The target is a putative transcriptional regulator from Phaeobacter: MAHPVDIHVGKQIRKLRWLAEMTQAQLGEAVGVKFQQIQKYETAANRVSASRLDEIARVLGASVLSFFPEDSADGAHEFTADEINLIRAYRQTTDTGRQSLTNIANSVCRNLPVAIAAE

The starting binder is a nanobody (VHH), numbered sequentially along its chain: QVQLVESGGGLVQAGGSLRLSCAASGFPFSISVMGWYRQAPGKQRELVAAIISPVRTIYGDSVKGRFTISRGNAKNTVYLQMNSLSVEDTAVYYCARLEILLSRGRLIVIPLYWGQGTQVTVSS

In silico complex, binder last:
């Protein structure tokens, strides 16, 4: 039974791949897997490791944050689930990954992002 | 190390055209999202255009129909063709390496790096 987060990840990979105009085979070649593995990621038949998500995000020109769903708004305690996931990702990723997360935070805090509907 | 070098700025009369170029190095250019920002005196830096793929481009409302972003992957260069320029287009123009964030069905454009900029001045 696919976890809801894995289903979200798969949908986001497919949409971002479509935006980048890449086939499953092209994405697979770029990250070193067969297209069937990409298909399994997109359908949530296989989970995607954090390192693989980072590779996929870089190839698709996307923030790895695209793969984290918007969690509940029950942040009455000090950290929401989203905040905890970001802290875990920061601590467990590469030096390059940590720099990317820091760059995003600095950009969002100082500049309002441009929001455009994904079509 | 990431390098973005803008060129093609200058002085132009209103109604005129300019073509900006940005030479990029230090990252995998062909798979990167690229774009242009600008900053007029006393204003915040704003998105002018982004190119996600050859057919998927984003433009700021004030430049739609007048500006065209394109890229030459063989030369690791991104271009901004600016037509029908007006005084309001006067700004420092920055080339940027971007990434996209897909959140709640919205596409958010995030600048990761940008260059030193090139001045565009439109005289009346």
């Amino acid at each position: 039974m696919a976890h809801p987060v894995d289903i979200h990840v798969g949908k986001q990979i497919r949409k971002l791949r479509w935006l980048a105009e890449m086939t499953q085979a092209q994405l697979g070649e770029a990250v070193g897997v067969k297209f069937q593995q990409i298909q399994k990621y997109e359908t949530a038949a296989n989970r995607v490791s954090a390192s693989r998500l980072d590779e996929i995000a870089r190839v698709l020109g996307a923030s790895v944050l695209s793969f984290f769903p918007e969690d509940s708004a029950d942040g009455a305690h000090e950290f929401t689930a989203d905040e905890i996931n970001l802290i875990r990702a920061y601590r467990q990723t590469t030096d390059t990954g940590r720099q990317s997360l820091t760059n995003i935070a600095n950009s969002v805090c100082r500049n309002l992002p441009v929001a455009i509907a994904a079509e | 190390q990431v390098q973005l070098v803008e060129s093609g700025g200058g002085l132009v009369q209103a109604g005129g055209s300019l073509r900006l170029s940005c030479a990029a190095s230090g990252f995998p250019f062909s798979i990167s999202v690229m774009g242009w920002y600008r900053q007029a005196p006393g204003k915040q830096r704003e998105l002018v255009a982004a190119i996600i793929s050859p057919v998927r481009t984003i433009y700021g409302d004030s430049v739609k129909g007048r500006f065209t972003i394109s890229r030459g992957n063989a030369k690791n260069t991104v271009y901004l063709q600016m037509n029908s320029l007006s005084v309001e287009d006067t700004a420092v123009y920055y080339c940027a390496r971007l990434e996209i964030l897909l959140s709640r069905g919205r596409l958010i454009v995030i600048p990761l790096y940008w260059g030193q900029g090139t001045q565009v001045t439109v005289s009346s």

The site comprises two helical stretches of the target and their adjoining loops, spanning Gln12 to Glu21 and Arg58 to Glu70. The binder's CDR2 meets target Trp18, Leu19 and Glu21, while CDR3 pairs with the backbone of target Gly61 and Ser63 and lays nonpolar side chains against Leu16. All structures and effects described here are model predictions, plausible but untested by experiment.

The first variant changes Pro28 to Thr, at a CDR1 position with no persistent target contact. Predicted binding holds about level. The pose shifts, but Thr28 also stays clear of the target, which probably explains the indifference. The start remains the running best.

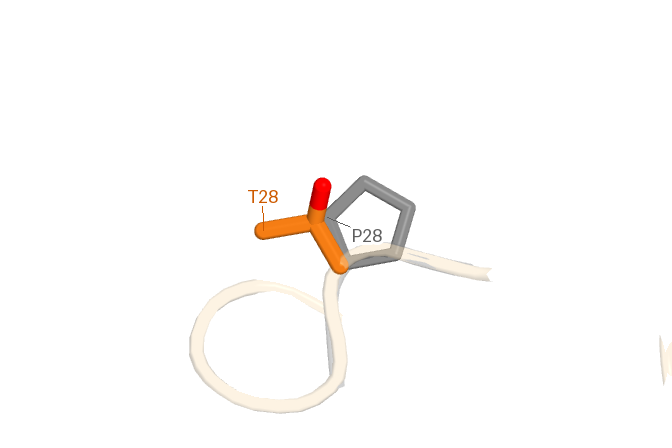
Pro28 to Thr, with the old side chain gray and the new one orange; target residues, blue in other close-ups, are too distant to be drawn. Each close-up shows one of several predicted models, with close polar atoms joined by dashes; the text counts only contacts that most of the models share.

Ile100 to Ser is paired with Val109 to Ile in CDR3. Ile100 rests against target Leu16 and Ala62 and forms backbone hydrogen bonds with Gly61 and Ser63, while Val109 pairs with the backbone of target Val114. When both mutations are introduced, predicted binding declines sharply. No reliable pose emerges, but a small polar serine would plausibly forfeit the isoleucine's nonpolar packing.

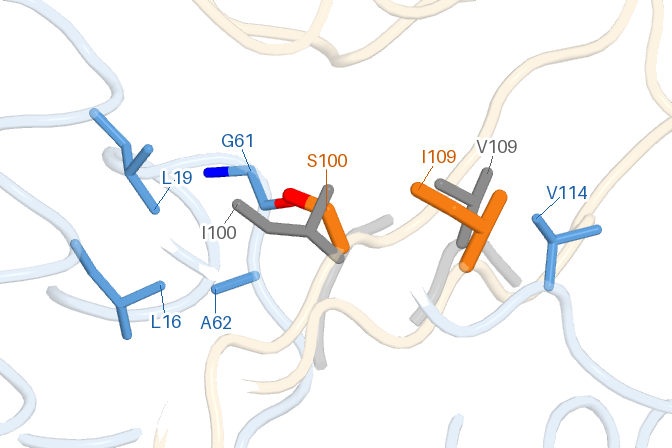
Ile100 to Ser and Val109 to Ile, overlaid on the earlier pose near target Leu16, Ala62 and Val114.

The next variant combines Val33 to Thr, Ile100 to Ala and Leu101 to Ile. Val33 in CDR1 touches target Gly61, Ile100 covers Leu16 and Ala62, and Leu101 lies along Ser63, Leu65 and Ser66. The set appears highly detrimental to modelled binding. The binder cannot be placed with confidence; shortening Ile100 is again a suspect, though its effect is not isolated.

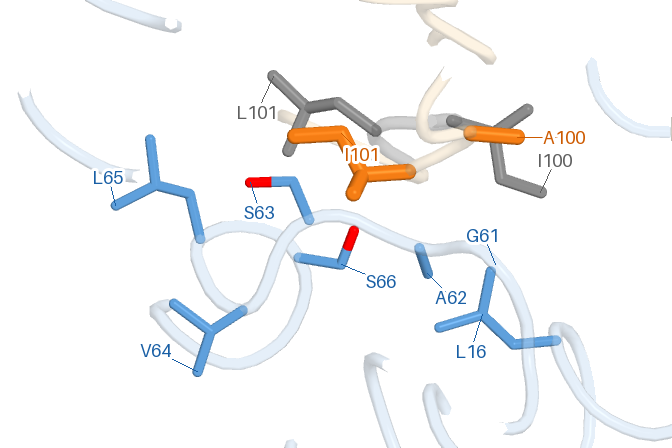
Ile100 to Ala and Leu101 to Ile, overlaid on the earlier pose near target Leu16 and Gly61 through Ser66.

Leu107 to Val alters a CDR3 residue whose backbone pairs with target Ile116. Here computed binding improves, and the variant becomes the running best. In a shifted pose, Val107 sits against target Leu19, and binder Ser53 gains contact with Ala20. The shorter side chain may let the loop settle onto this nonpolar part of the helix.

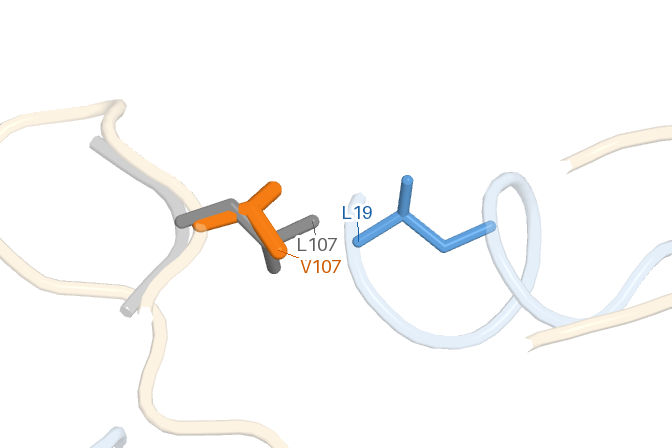
Leu107 to Val beside target Leu19, with the old binder overlaid on the new pose.

Ile108 to Pro replaces a CDR3 residue that only grazes target Phe79 and Ile84. When it enters the running best, predicted binding falls steeply, leaving no dependable pose. Such light contacts hardly explain the loss. Proline restricts the backbone and lacks an amide hydrogen, so it may distort the loop.

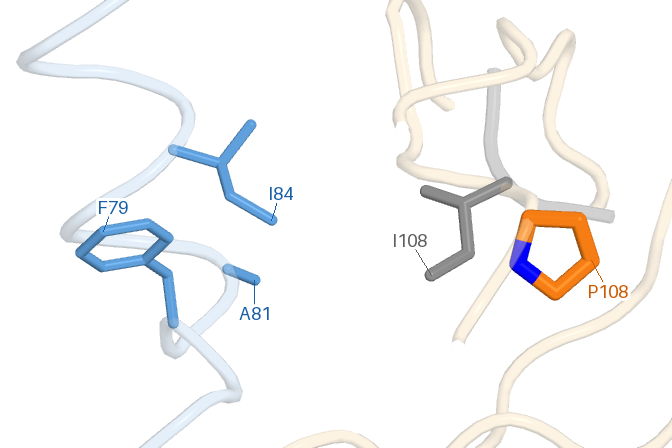
Ile108 to Pro near target Phe79, Ala81 and Ile84.

Leu102 to Tyr affects a CDR3 residue that nestles against target Gln12, Lys15 and Leu16 and hydrogen-bonds through its backbone to Gln12 and Ser66. The mutation appears severely harmful to predicted binding. The new pose is uncertain, but the larger, hydroxyl-tipped ring probably fits poorly where leucine lies.

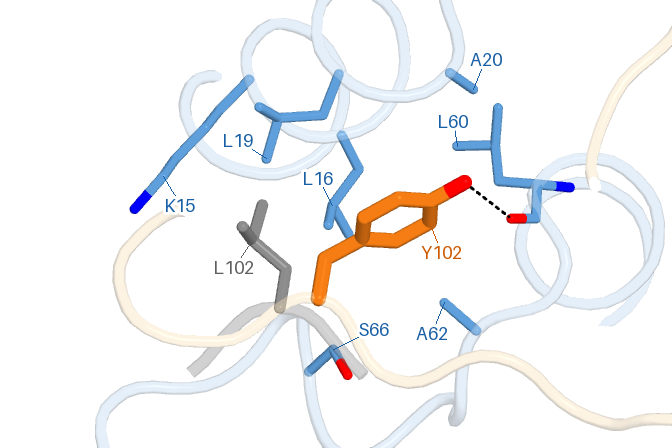
Leu102 to Tyr among target Lys15, Leu16, Leu19 and Ser66.

Val55 to Ile, Ile100 to Thr and Leu102 to Asp come together. Val55 in CDR2 touches target Glu21 and bonds to it through the backbone, while Ile100 and Leu102 share target Leu16. Computed binding worsens greatly, and no clear pose is found. Polar and charged groups beside Leu16 are a likelier cause than the conservative change at position 55.

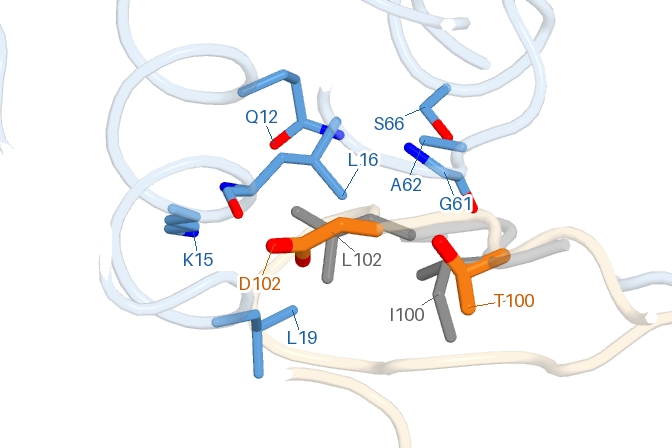
Leu102 to Asp and Ile100 to Thr, overlaid on the earlier pose near target Gln12, Lys15, Leu16 and Ala62.

Another variant carries Ile100 to Trp, Leu101 to Tyr and Pro111 to Thr, all in CDR3. Ile100 contacts target Leu16 and Ala62, Leu101 contacts Leu65 and Ser66, and Pro111 brushes Arg88. With these introduced, modelled binding declines drastically. There is no trustworthy pose to inspect, although two bulky rings could prevent the close approach that backbone pairing requires.

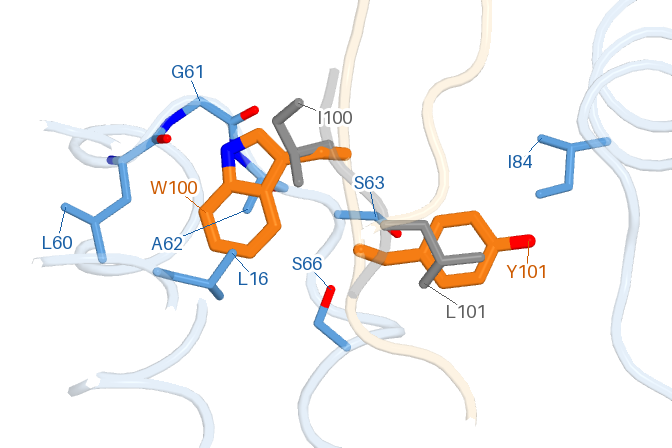
Ile100 to Trp and Leu101 to Tyr, overlaid on the earlier pose near target Leu16, Ala62, Ser63 and Ser66.

Arg56 to Tyr accompanies Leu102 to Thr. Arg56 in CDR2 lies over target Trp18 and Leu19 and bonds to the Trp18 backbone; Leu102 meets Gln12, Lys15 and Leu16. The pair appears strongly detrimental to predicted binding, and the pose is unresolved. Losing either the arginine's hydrogen bond or the leucine's nonpolar reach could be responsible.

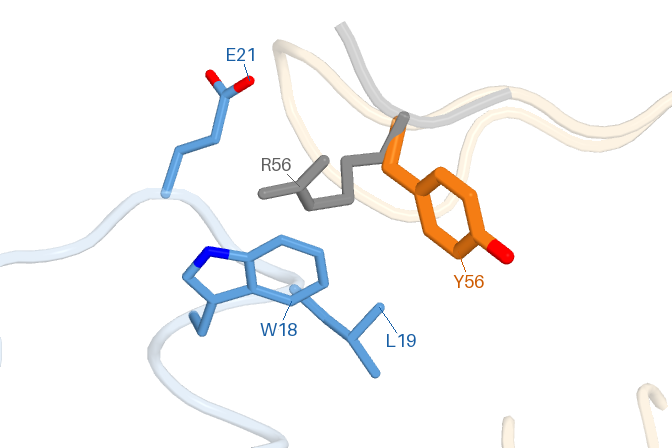
Arg56 to Tyr, overlaid on the earlier pose near target Trp18, Leu19 and Glu21.

Val55 to Tyr is combined with Val109 to Leu. Val55 contacts target Glu21, whereas Val109 has no lasting contact in the running best. Predicted binding improves, and both mutations are carried forward. Tyr55 extends across target Glu21, Met22 and Gln26, while Leu109 stays off the target. The pose shifts, and binder Ser53 trades its bond to Glu21 for one to the Ala20 backbone. The ring's broader coverage may account for the gain, though an indirect effect of Leu109 is possible.

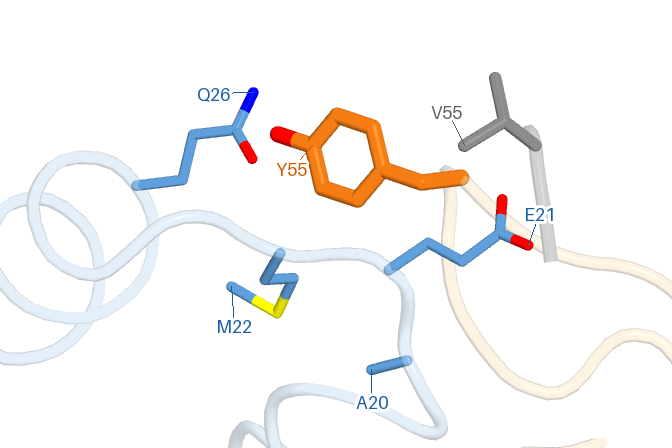
Val55 to Tyr near target Glu21, Met22 and Gln26, with the old binder overlaid on the new pose.

Val33 to Thr and Ser103 to Thr follow. Val33 touches target Gly61, and Ser103 in CDR3 hydrogen-bonds to Glu70. When they enter the running best, computed binding declines. Thr103 keeps the bond, but Thr33 loses Gly61, and in the altered pose binder Tyr55 leaves Met22 and Gln26. Reduced packing may be the cause, without either mutation being singled out.

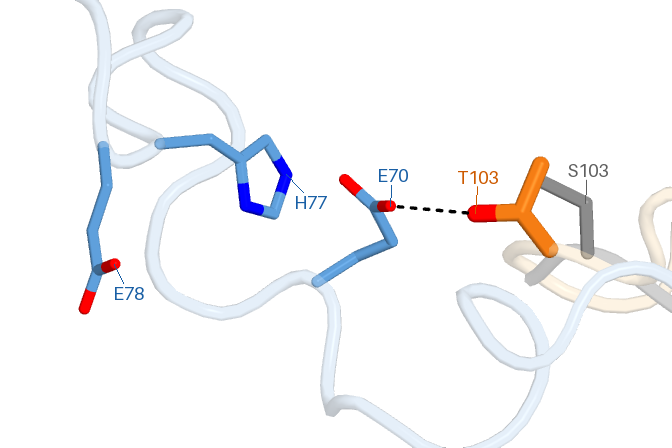
Ser103 to Thr near target Glu70, His77 and Glu78.

Tyr55 to Arg is joined by Glu99 to Gln and Arg104 to Gly in CDR3. Tyr55 covers target Glu21, Met22 and Gln26, Glu99 rests on Ala62 and Ser63, and Arg104 skims Glu70 and Glu78. The combination appears beneficial to modelled binding and becomes the running best. Arg55 forms a salt bridge and a backbone hydrogen bond with target Glu21, Gln99 retains its predecessor's contacts, and the Gly104 backbone bonds to Glu70. As the pose shifts, binder Ser53 regains Glu21 and Val33 leaves Gly61. Charge pairing and a more pliable loop may both contribute.

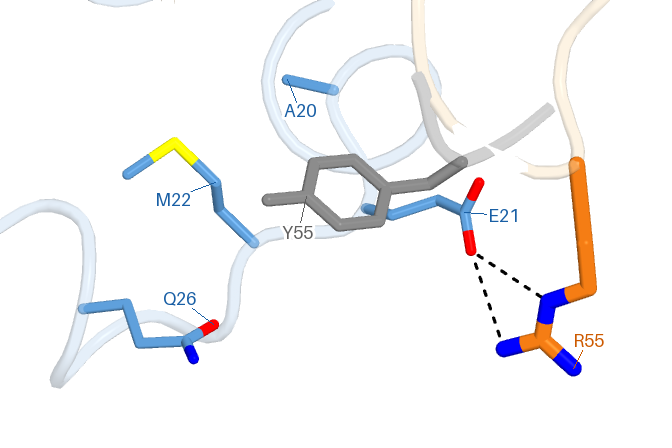
Tyr55 to Arg near target Ala20, Glu21, Met22 and Gln26.

Arg56 to Pro is tested with Ser103 to Ile. Arg56 bonds to the target Trp18 backbone and lies against Trp18, Leu19 and Glu21; Ser103 bonds to Glu70. Predicted binding worsens greatly. Pro56 touches target Leu19, Ala20 and Glu21, and Ile103 touches Glu70, but both hydrogen bonds vanish, as do those of binder Ser53. Nonpolar contact apparently cannot replace them.

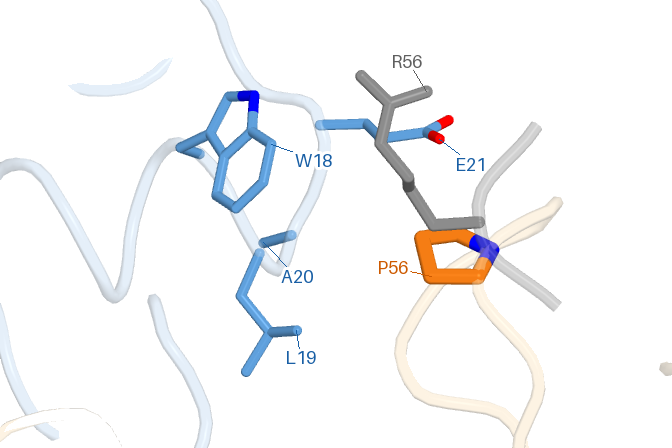
Arg56 to Pro beside target Trp18 through Glu21.

Ile100 to Glu changes a residue that now rests on target Ala62 and still pairs with Gly61 and Ser63. When it is introduced alone, computed binding drops sharply, with no credible pose. A carboxylate is probably costly to bury against this largely nonpolar surface.

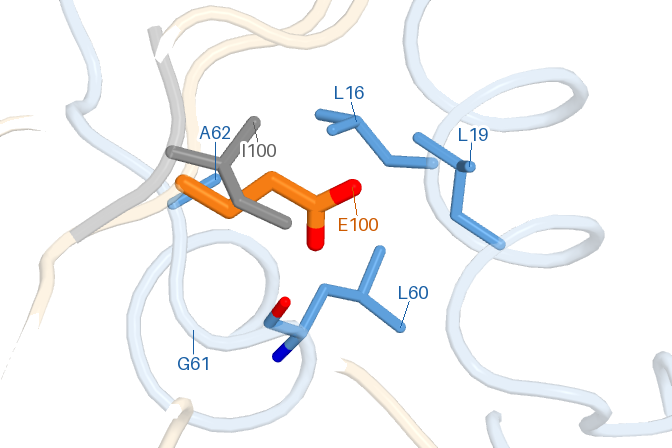
Ile100 to Glu, overlaid on the earlier pose near target Leu16, Leu19, Gly61 and Ala62.

Ser53 to Leu replaces a CDR2 residue that touches target Ala20 and Glu21 and hydrogen-bonds to Glu21 and the Leu19 backbone. It appears very damaging to predicted binding. Leu53 makes only glancing contacts, binder Ile52 loses Leu19, and Arg55 loses its backbone bond to Glu21. A larger side chain without a hydroxyl likely pushes CDR2 away.

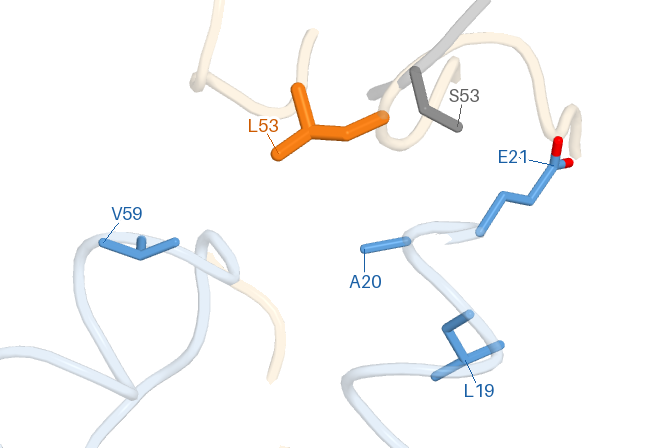
Ser53 to Leu near target Leu19, Ala20, Glu21 and Val59.

Ser53 to Glu is paired with Leu101 to Ile. Ser53 bonds to target Leu19 and Glu21, and Leu101 lies on Leu65 and Ser66. Modelled binding is far weaker, and the binder's placement is uncertain. Glutamate may crowd the site and repel Glu21, although Ile101 could share the blame.

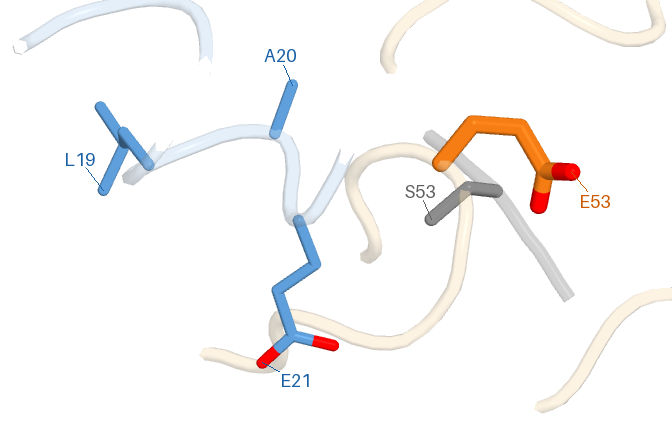
Ser53 to Glu, overlaid on the earlier pose near target Leu19, Ala20 and Glu21.

The best design overall carries Val55 to Arg, Glu99 to Gln, Arg104 to Gly, Leu107 to Val and Val109 to Leu. It has a confidently modelled interface and is predicted to bind far better than the start: QVQLVESGGGLVQAGGSLRLSCAASGFPFSISVMGWYRQAPGKQRELVAAIISPRRTIYGDSVKGRFTISRGNAKNTVYLQMNSLSVEDTAVYYCARLQILLSGGRVILIPLYWGQGTQVTVSS

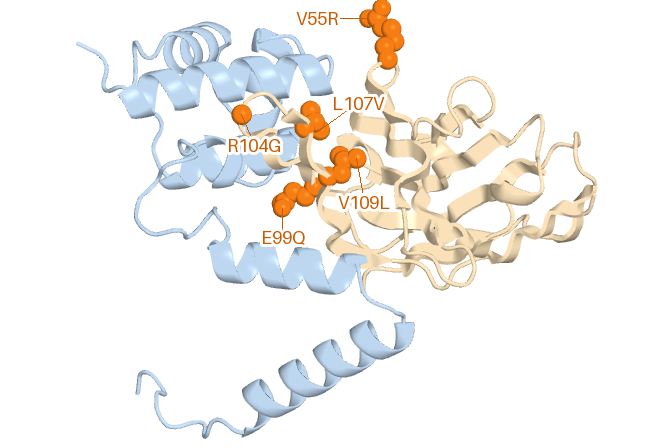
The final complex, with the target pale blue, the binder pale orange and side chains that differ from the start as orange spheres.

Against this target, the predictions favor a CDR3 core of medium-sized aliphatic side chains: Ile100 on target Ala62, with its backbone paired to Gly61 and Ser63, Leu101 on Leu65 and Ser66, and Leu102 on Gln12, Lys15 and Leu16. Around it they favor a compact Val107 on target Leu19, and small residues at 103 and 104 that hydrogen-bond to Glu70. In CDR2 they favor a small hydroxyl-bearing Ser53 and a positive Arg55 at target Glu21, with Arg56 reaching the Trp18 backbone, although the evidence for positions 55, 56, 101, 103 and 104 comes only from combined mutations. They argue most directly against a negative charge at binder position 100, an aromatic ring at 102, a bulky side chain at 53 and proline at 108.